Interviewer: The target is a DUF6924 domain-containing protein from Rhodobacterales.

Target sequence: MDDETIKLIRTDYSDDTSWEALTEVATRENAIGFAGEFDLVEDPELDGMEPADLAERFPDDVILLIADDHAFSDQTWPILCYDTESDREFRVPAKDAWGVESNLGTGNMDFEEMLGMTDEDGVFMVPA

Starting nanobody, numbered sequentially along the chain: QVQLQESGGGLVQAGGSLRLSCAASGTVSSIAWAGWYRQAPGKEREFVATIMGKRMILYADSVKGRFTISRDNAKNTVYLQMNSLKPEDTAVYYCAVLVPGPSGRGGAKEYWGQGTQVTVSS

This is the structural model for those sequences.
């Protein structure tokens, strides 16, 4: 029993089609049978909001996923994974967002271990 | 520099078993994930199995229940036990590992083996 679902928060409101595409990829069932389950958050007042300010707005969440302008500017839709406790972050392509839930949410890895798996651009990808 | 040595491939009849090994050597501080991929002639390389972190194991649907991935951290070796083999499992099998970057900094490196042939005859 854990009904806390990781939030995926939209902070760029310039293109609804891009948001719809990003969330479809992030939540669709992949070839190995996994699908991301996220609390999708849209509120135009969040437009352009920085991660630390989002953490104040959502104080009960330790991990936030953020679809910001950078996420929409790249065809892999690199979602920002933000740790509100350490103020550290990495990027995860939308197709691999389920891996954040599966590793961080379950305790299989902590945030430091996930950071250690990122490439030289700070991107975490699931090896599948 | 990390080097991977794959072994255990060969020819086997349908219904048989093989065990693949992948030993990592060189400057290997740890392995964040290790996995097996395969490529049949004329097809794209496909995911088979990954073991990641403390206990997360992923399998392709086509191999679930028949293949088992495992690792021996003391030997920096990952294994793939393949049971109930089918002709469609015929492929070159590649081992891959991710060696993490410095703690808190990123820069992980992915290494690949040269591949080992598995041929399953009917």

Designer: The structures and binding effects here, however plausible, are computed rather than measured.

Interviewer: True or false: G53->L + L58->Y makes the nanobody a weaker binder.

Designer: True, it is predicted to be weaker. In CDR2, L53 gains packing on target M109, but Y58 keeps only F34 from the leucine's hydrophobic patch of target I32, F34 and W98. The tyrosine may fit poorly there, though either edit could be responsible.

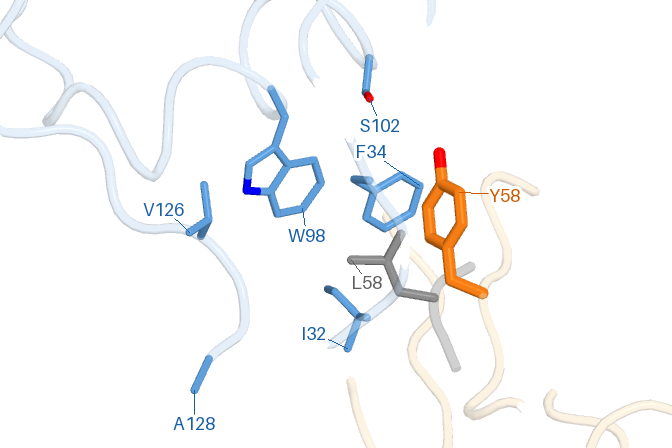
L58->Y near target I32, F34 and W98, with the old side chain gray, the new one orange and target residues blue. Dashes in these pictures mark polar contacts in a single prediction; some don't hold up in repeat predictions, and the text doesn't count them.

Interviewer: What happens to affinity when K54->H + G106->L is introduced?

Designer: Predicted affinity falls sharply. In CDR2, K54 lies against target N108 and hydrogen-bonds to it through its backbone, while G106 in CDR3 makes a backbone bond with target L115. The variant has no reliable modelled placement, and the edits cannot be separated.

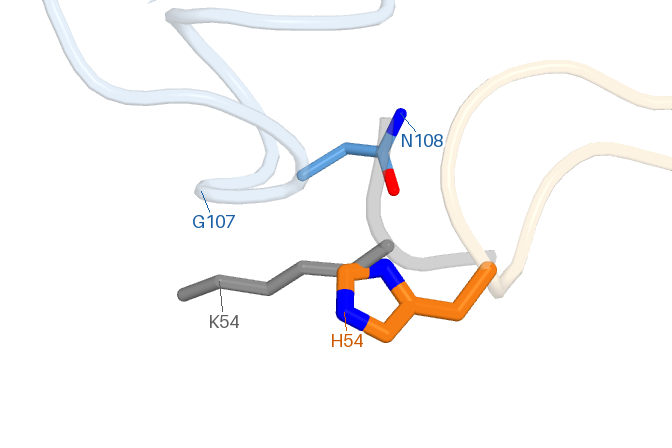
K54->H beside target G107 and N108.

Interviewer: Statement: S103->G would impair recognition of the target. True?

Designer: Not true; predicted recognition stays about steady. This CDR3 serine has no lasting contact, and glycine only grazes target E112, so the hydroxyl seems dispensable. The starting design remains the current lead.

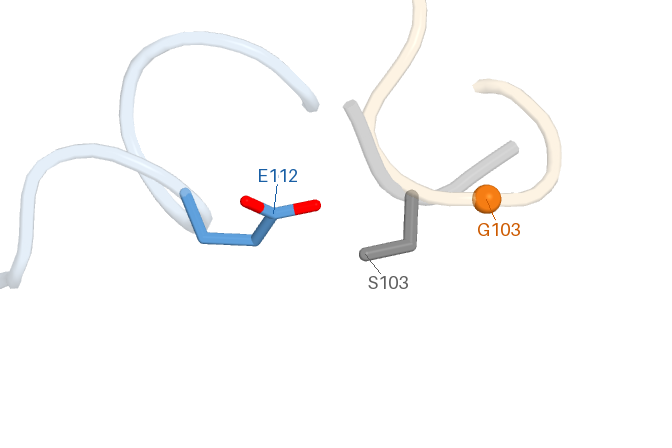
S103->G near target E112.

Interviewer: Verdict on A108->N?

Designer: Strongly detrimental, by prediction. In CDR3, A108 rests on target M117 and pairs its backbone with T118. Asparagine yields no dependable bound structure. I infer that a larger, polar side chain suits this close, hydrophobic contact poorly.

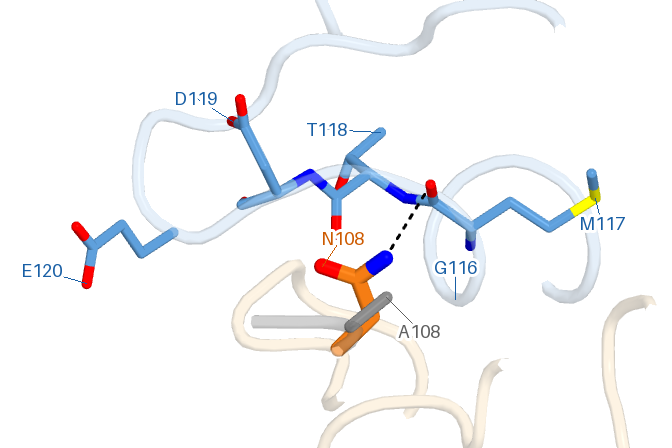
A108->N beside target M117 and T118.

Interviewer: What happens to binding when the nanobody carries L98->I + G107->A?

Designer: Predicted binding deteriorates. In CDR3, I98 keeps the leucine's contact with target M117 and adds M125 and P127. However, G107 bonds to the backbones of target T118 and D119, and alanine retains only T118. That pairing may need glycine's flexibility, although neither edit is isolated.

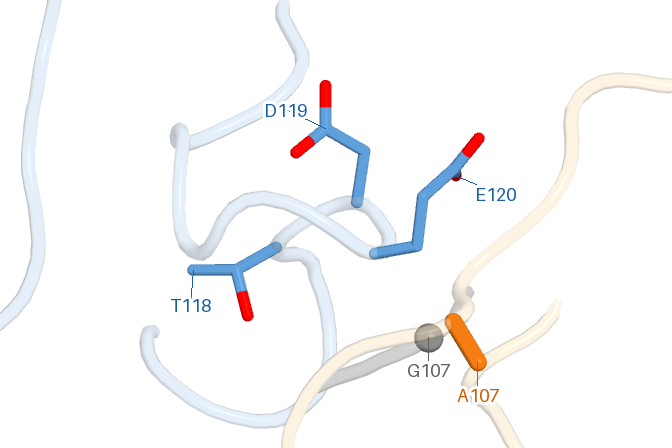
G107->A beside target T118, D119 and E120.

Interviewer: Assume G104->T + G106->Q were introduced. Is binding predicted to drop?

Designer: Yes, it is predicted to drop. Neither new CDR3 residue holds a contact. Position 106 loses its backbone bond to target L115, and the unedited G107 lets go of target T118 and D119. Together the edits appear to disturb the loop's shape.

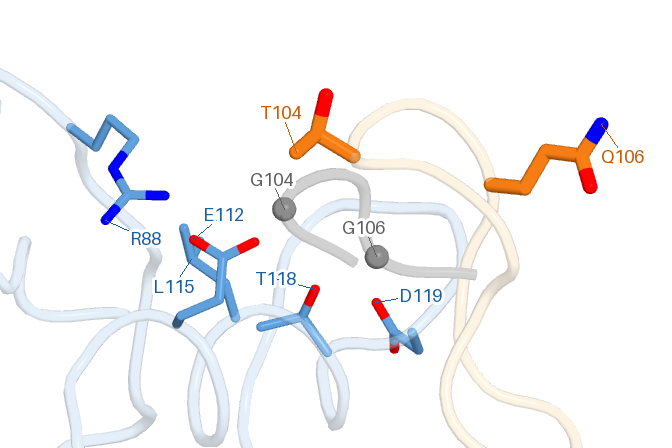
G104->T + G106->Q near target E112, L115, T118 and D119.

Interviewer: True or false: M52->L weakens binding.

Designer: True, the prediction is weaker binding. This CDR2 methionine packs against target M109, M117 and P127. Leucine keeps P127 and the backbone bond to target N108, but trades the target methionines for W98 and N103. A flexible, unbranched chain may fit this spot better.

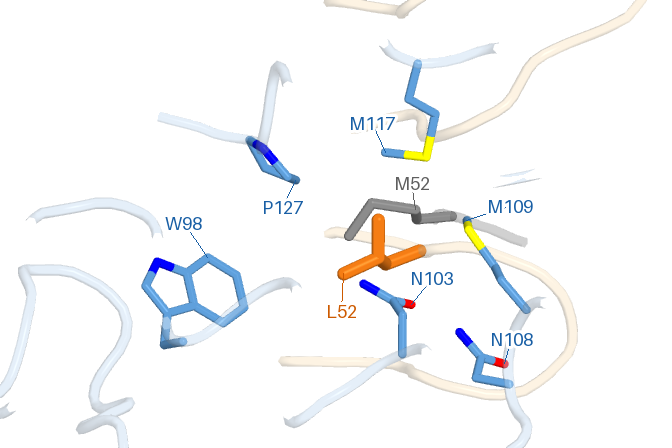
M52->L among target W98, N103, M109, M117 and P127.

Interviewer: What happens to affinity with Y59->F + P100->Y?

Designer: Computed affinity falls steeply. Position 59 in CDR2 just brushes target I32 either way. In CDR3, P100 sits against target G116, and tyrosine extends that to E113 and M117. The added packing doesn't explain the fall; losing proline's rigidity might, but Y59->F could contribute.

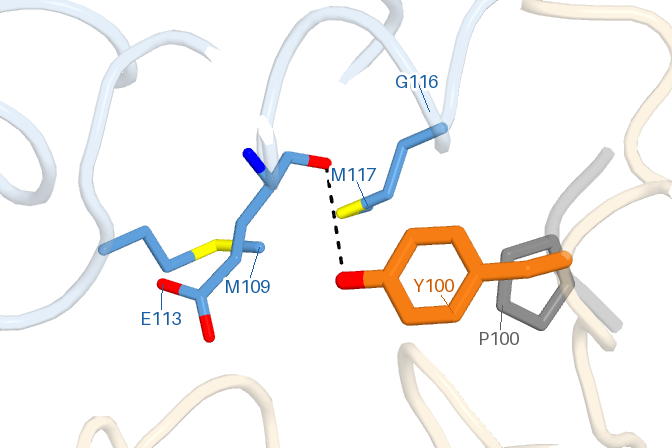
P100->Y near target E113, G116 and M117.

Interviewer: Statement: M56->H would impair recognition. True?

Designer: Not true; modelled recognition is about unchanged. In CDR2, M56 packs on target W98 and S102. Histidine packs on F34 and S102 and hydrogen-bonds to the serine, while the backbone bond to target N108 goes. Gains and losses may cancel, and the edit is not kept.

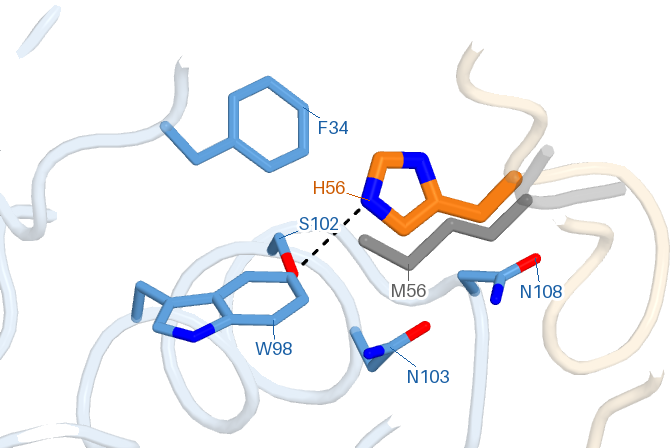
M56->H near target F34, W98 and S102.

Interviewer: Verdict on T50->D?

Designer: Detrimental, in the prediction. T50 in CDR2 nestles against target P127 and hydrogen-bonds to its backbone. Aspartate does neither, and framework residue F47 loses target I32 and A128. A negative charge is probably unwelcome so near the acidic target's C-terminus.

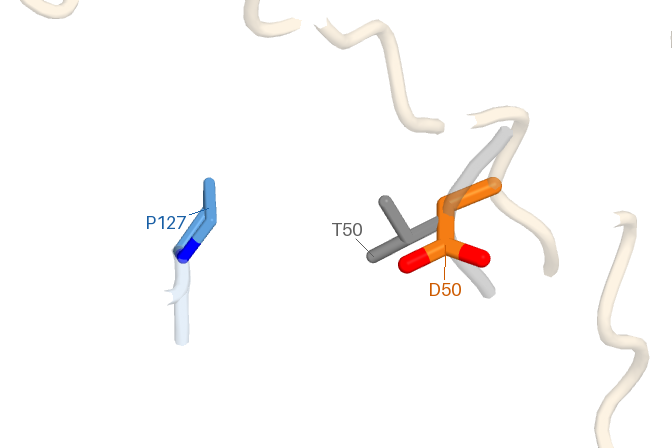
T50->D beside target P127.

Interviewer: What happens to binding when the nanobody carries G106->P?

Designer: Predicted binding improves, making this the current lead. Proline has no backbone NH to donate, and the bond to target L115 disappears, but its ring packs on target E120. It may hold CDR3 in a useful shape, which the leucine and glutamine tried here would not enforce.

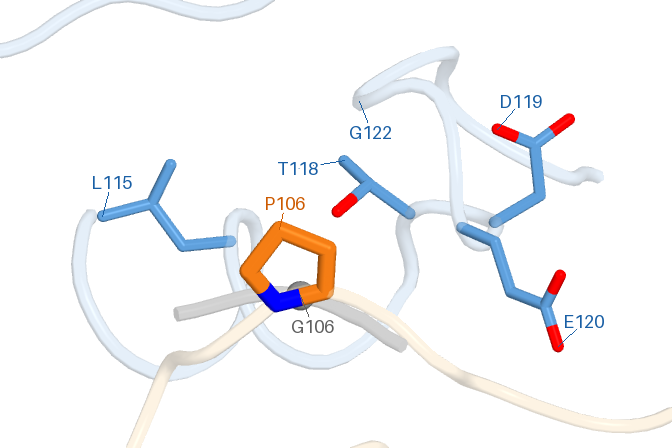
G106->P near target L115, E120 and G122.

Interviewer: Assume G104->V were added. Is binding predicted to drop?

Designer: Yes, a drop is predicted. G104 only skims target E112, L115 and G116, and valine makes no stable contact. Like the earlier threonine, it branches close to the backbone, which may hinder a turn that glycine allows.

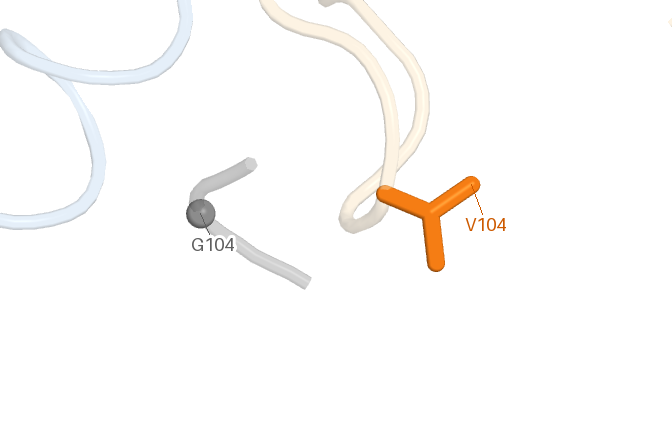
G104->V, with the old binder laid onto the new pose and no target residue close enough to draw.

Interviewer: True or false: M52->Y + E110->T makes a weaker binder.

Designer: True, and the predicted loss is large. In the current lead, M52 packs on target W98 and P127. Tyrosine leaves W98, reaches M109 and V126, and hydrogen-bonds to the P127 backbone. In CDR3, T110 loses the glutamate's faint contact with target M125 and V126. The contacts don't account for so large a loss, and either edit may cause it.

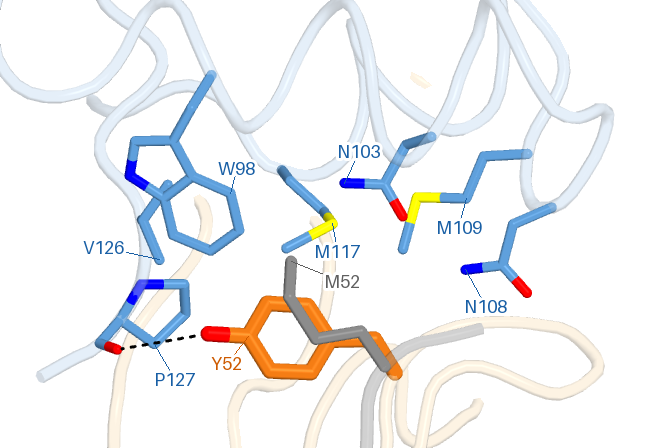
M52->Y among target W98, M109, V126 and P127.

Interviewer: What happens to affinity when G107->Y is introduced?

Designer: Expected affinity falls heavily. Glycine pairs with the backbones of target T118 and D119, whereas tyrosine leaves the complex without a trustworthy structure. Taken with the alanine variant, this suggests that the position tolerates side chains poorly.

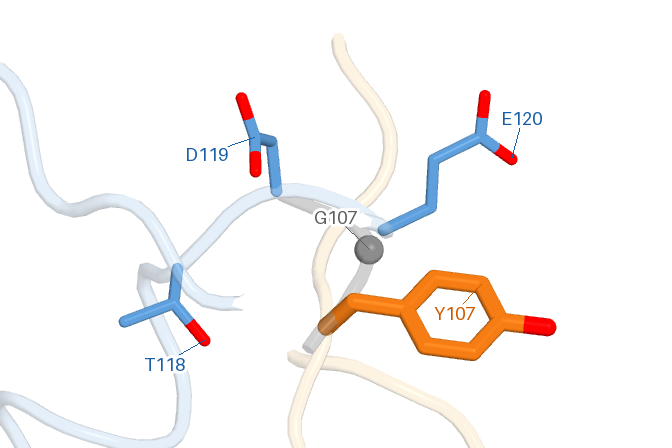
G107->Y beside target T118, D119 and E120.

Interviewer: Statement: M56->L would impair recognition. True?

Designer: Not true; recognition is predicted to improve, and the edit joins G106->P in the current lead. Leucine gives up the methionine's packing on target W98 and only lightly touches S102, N103 and N108. Its neighbor R55 gains packing on target N108, so the benefit may be indirect.

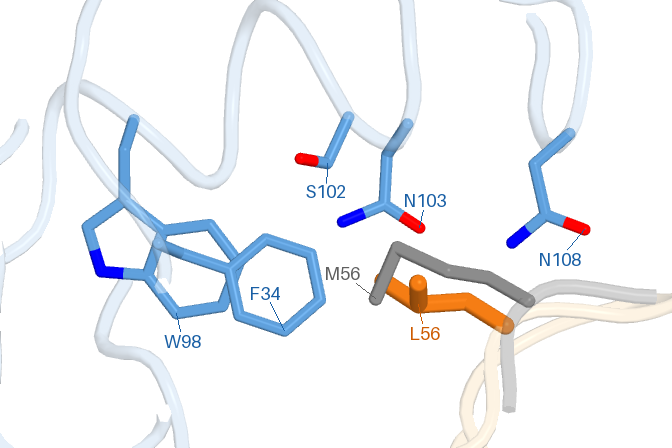
M56->L near target W98, S102, N103 and N108.

Interviewer: Verdict on P106->G + A108->Q?

Designer: Predicted to be highly detrimental. Glycine loses the proline's contact with target G122. Glutamine keeps the alanine's contacts and adds packing on target T118 and D119, but over in CDR2, M52 loses target P127 and R55 loosens its hold on T106 and N108. Both edits are suspect, since proline beat glycine at 106 and asparagine fared badly at 108.

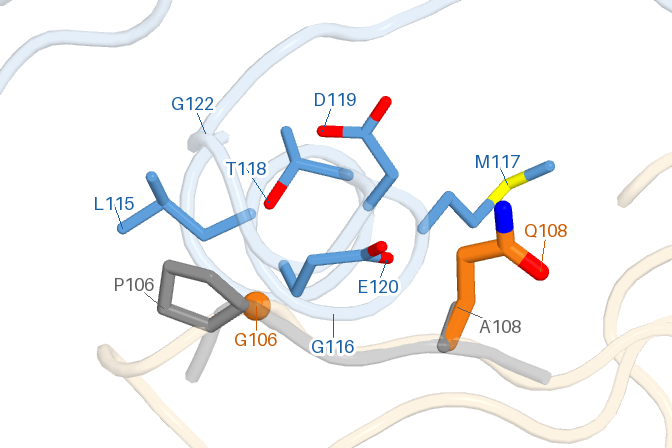
A108->Q + P106->G along target L115 to E120 and G122.

Interviewer: What happens to binding with V28->I + A32->G?

Designer: Modelled binding improves, and both CDR1 edits are kept. Position 28 has no lasting target contact before or after. A32 packs on target M117, while glycine merely grazes M109 and M117. These contacts don't explain the gain, and neither edit can take the credit alone.

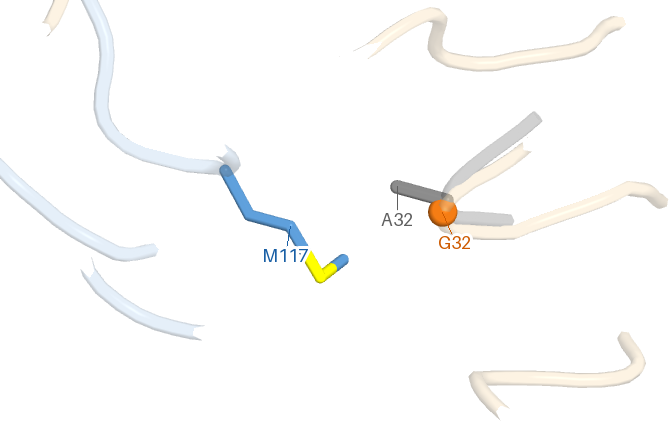
A32->G beside target M117.

Interviewer: Which design is best overall?

Designer: The one carrying V28->I + A32->G + M56->L + G106->P. Its modelled interface is confident, and it is predicted to bind far better than the start.

Final sequence: QVQLQESGGGLVQAGGSLRLSCAASGTISSIGWAGWYRQAPGKEREFVATIMGKRLILYADSVKGRFTISRDNAKNTVYLQMNSLKPEDTAVYYCAVLVPGPSGRPGAKEYWGQGTQVTVSS

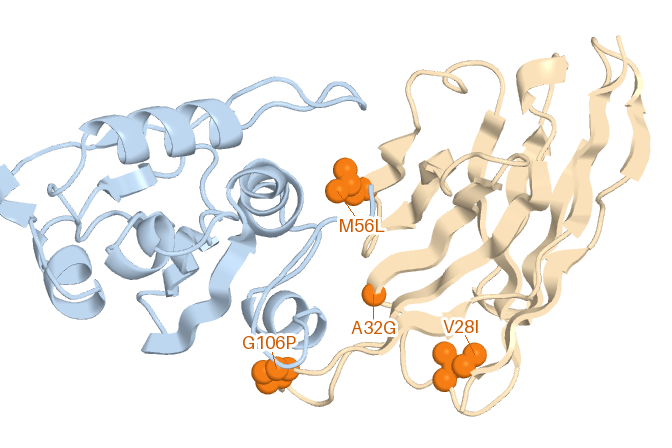
The final complex, with the target pale blue, the binder pale orange and side chains that differ from the start as orange spheres.

Interviewer: What does this target want from a binder?

Designer: The predictions favor backbone pairing with target G116, T118 and D119, supplied by binder G101, G107 and A108. That CDR3 loop does best with glycine at 104 and 107, proline at 106 and a small alanine at 108. Proline at 100 may help too.

They also favor hydrophobic cover. Binder W33, L98 and A108 cover target M117, while W33, an uncharged T50 and a flexible M52 meet target P127. Binder F47 meets target I32 and A128, and L58 lies on target I32, F34 and W98. The backbones of binder M52, K54 and R55 hold target N108, and leucine is the best residue tried at nearby position 56.

The edits to avoid, by these predictions, are bulk at binder 107, larger polar residues at 108, branching at 104, aspartate at 50 and leucine at 52. Extra contacts alone are a poor guide, since several variants gain them and are still predicted to bind more weakly.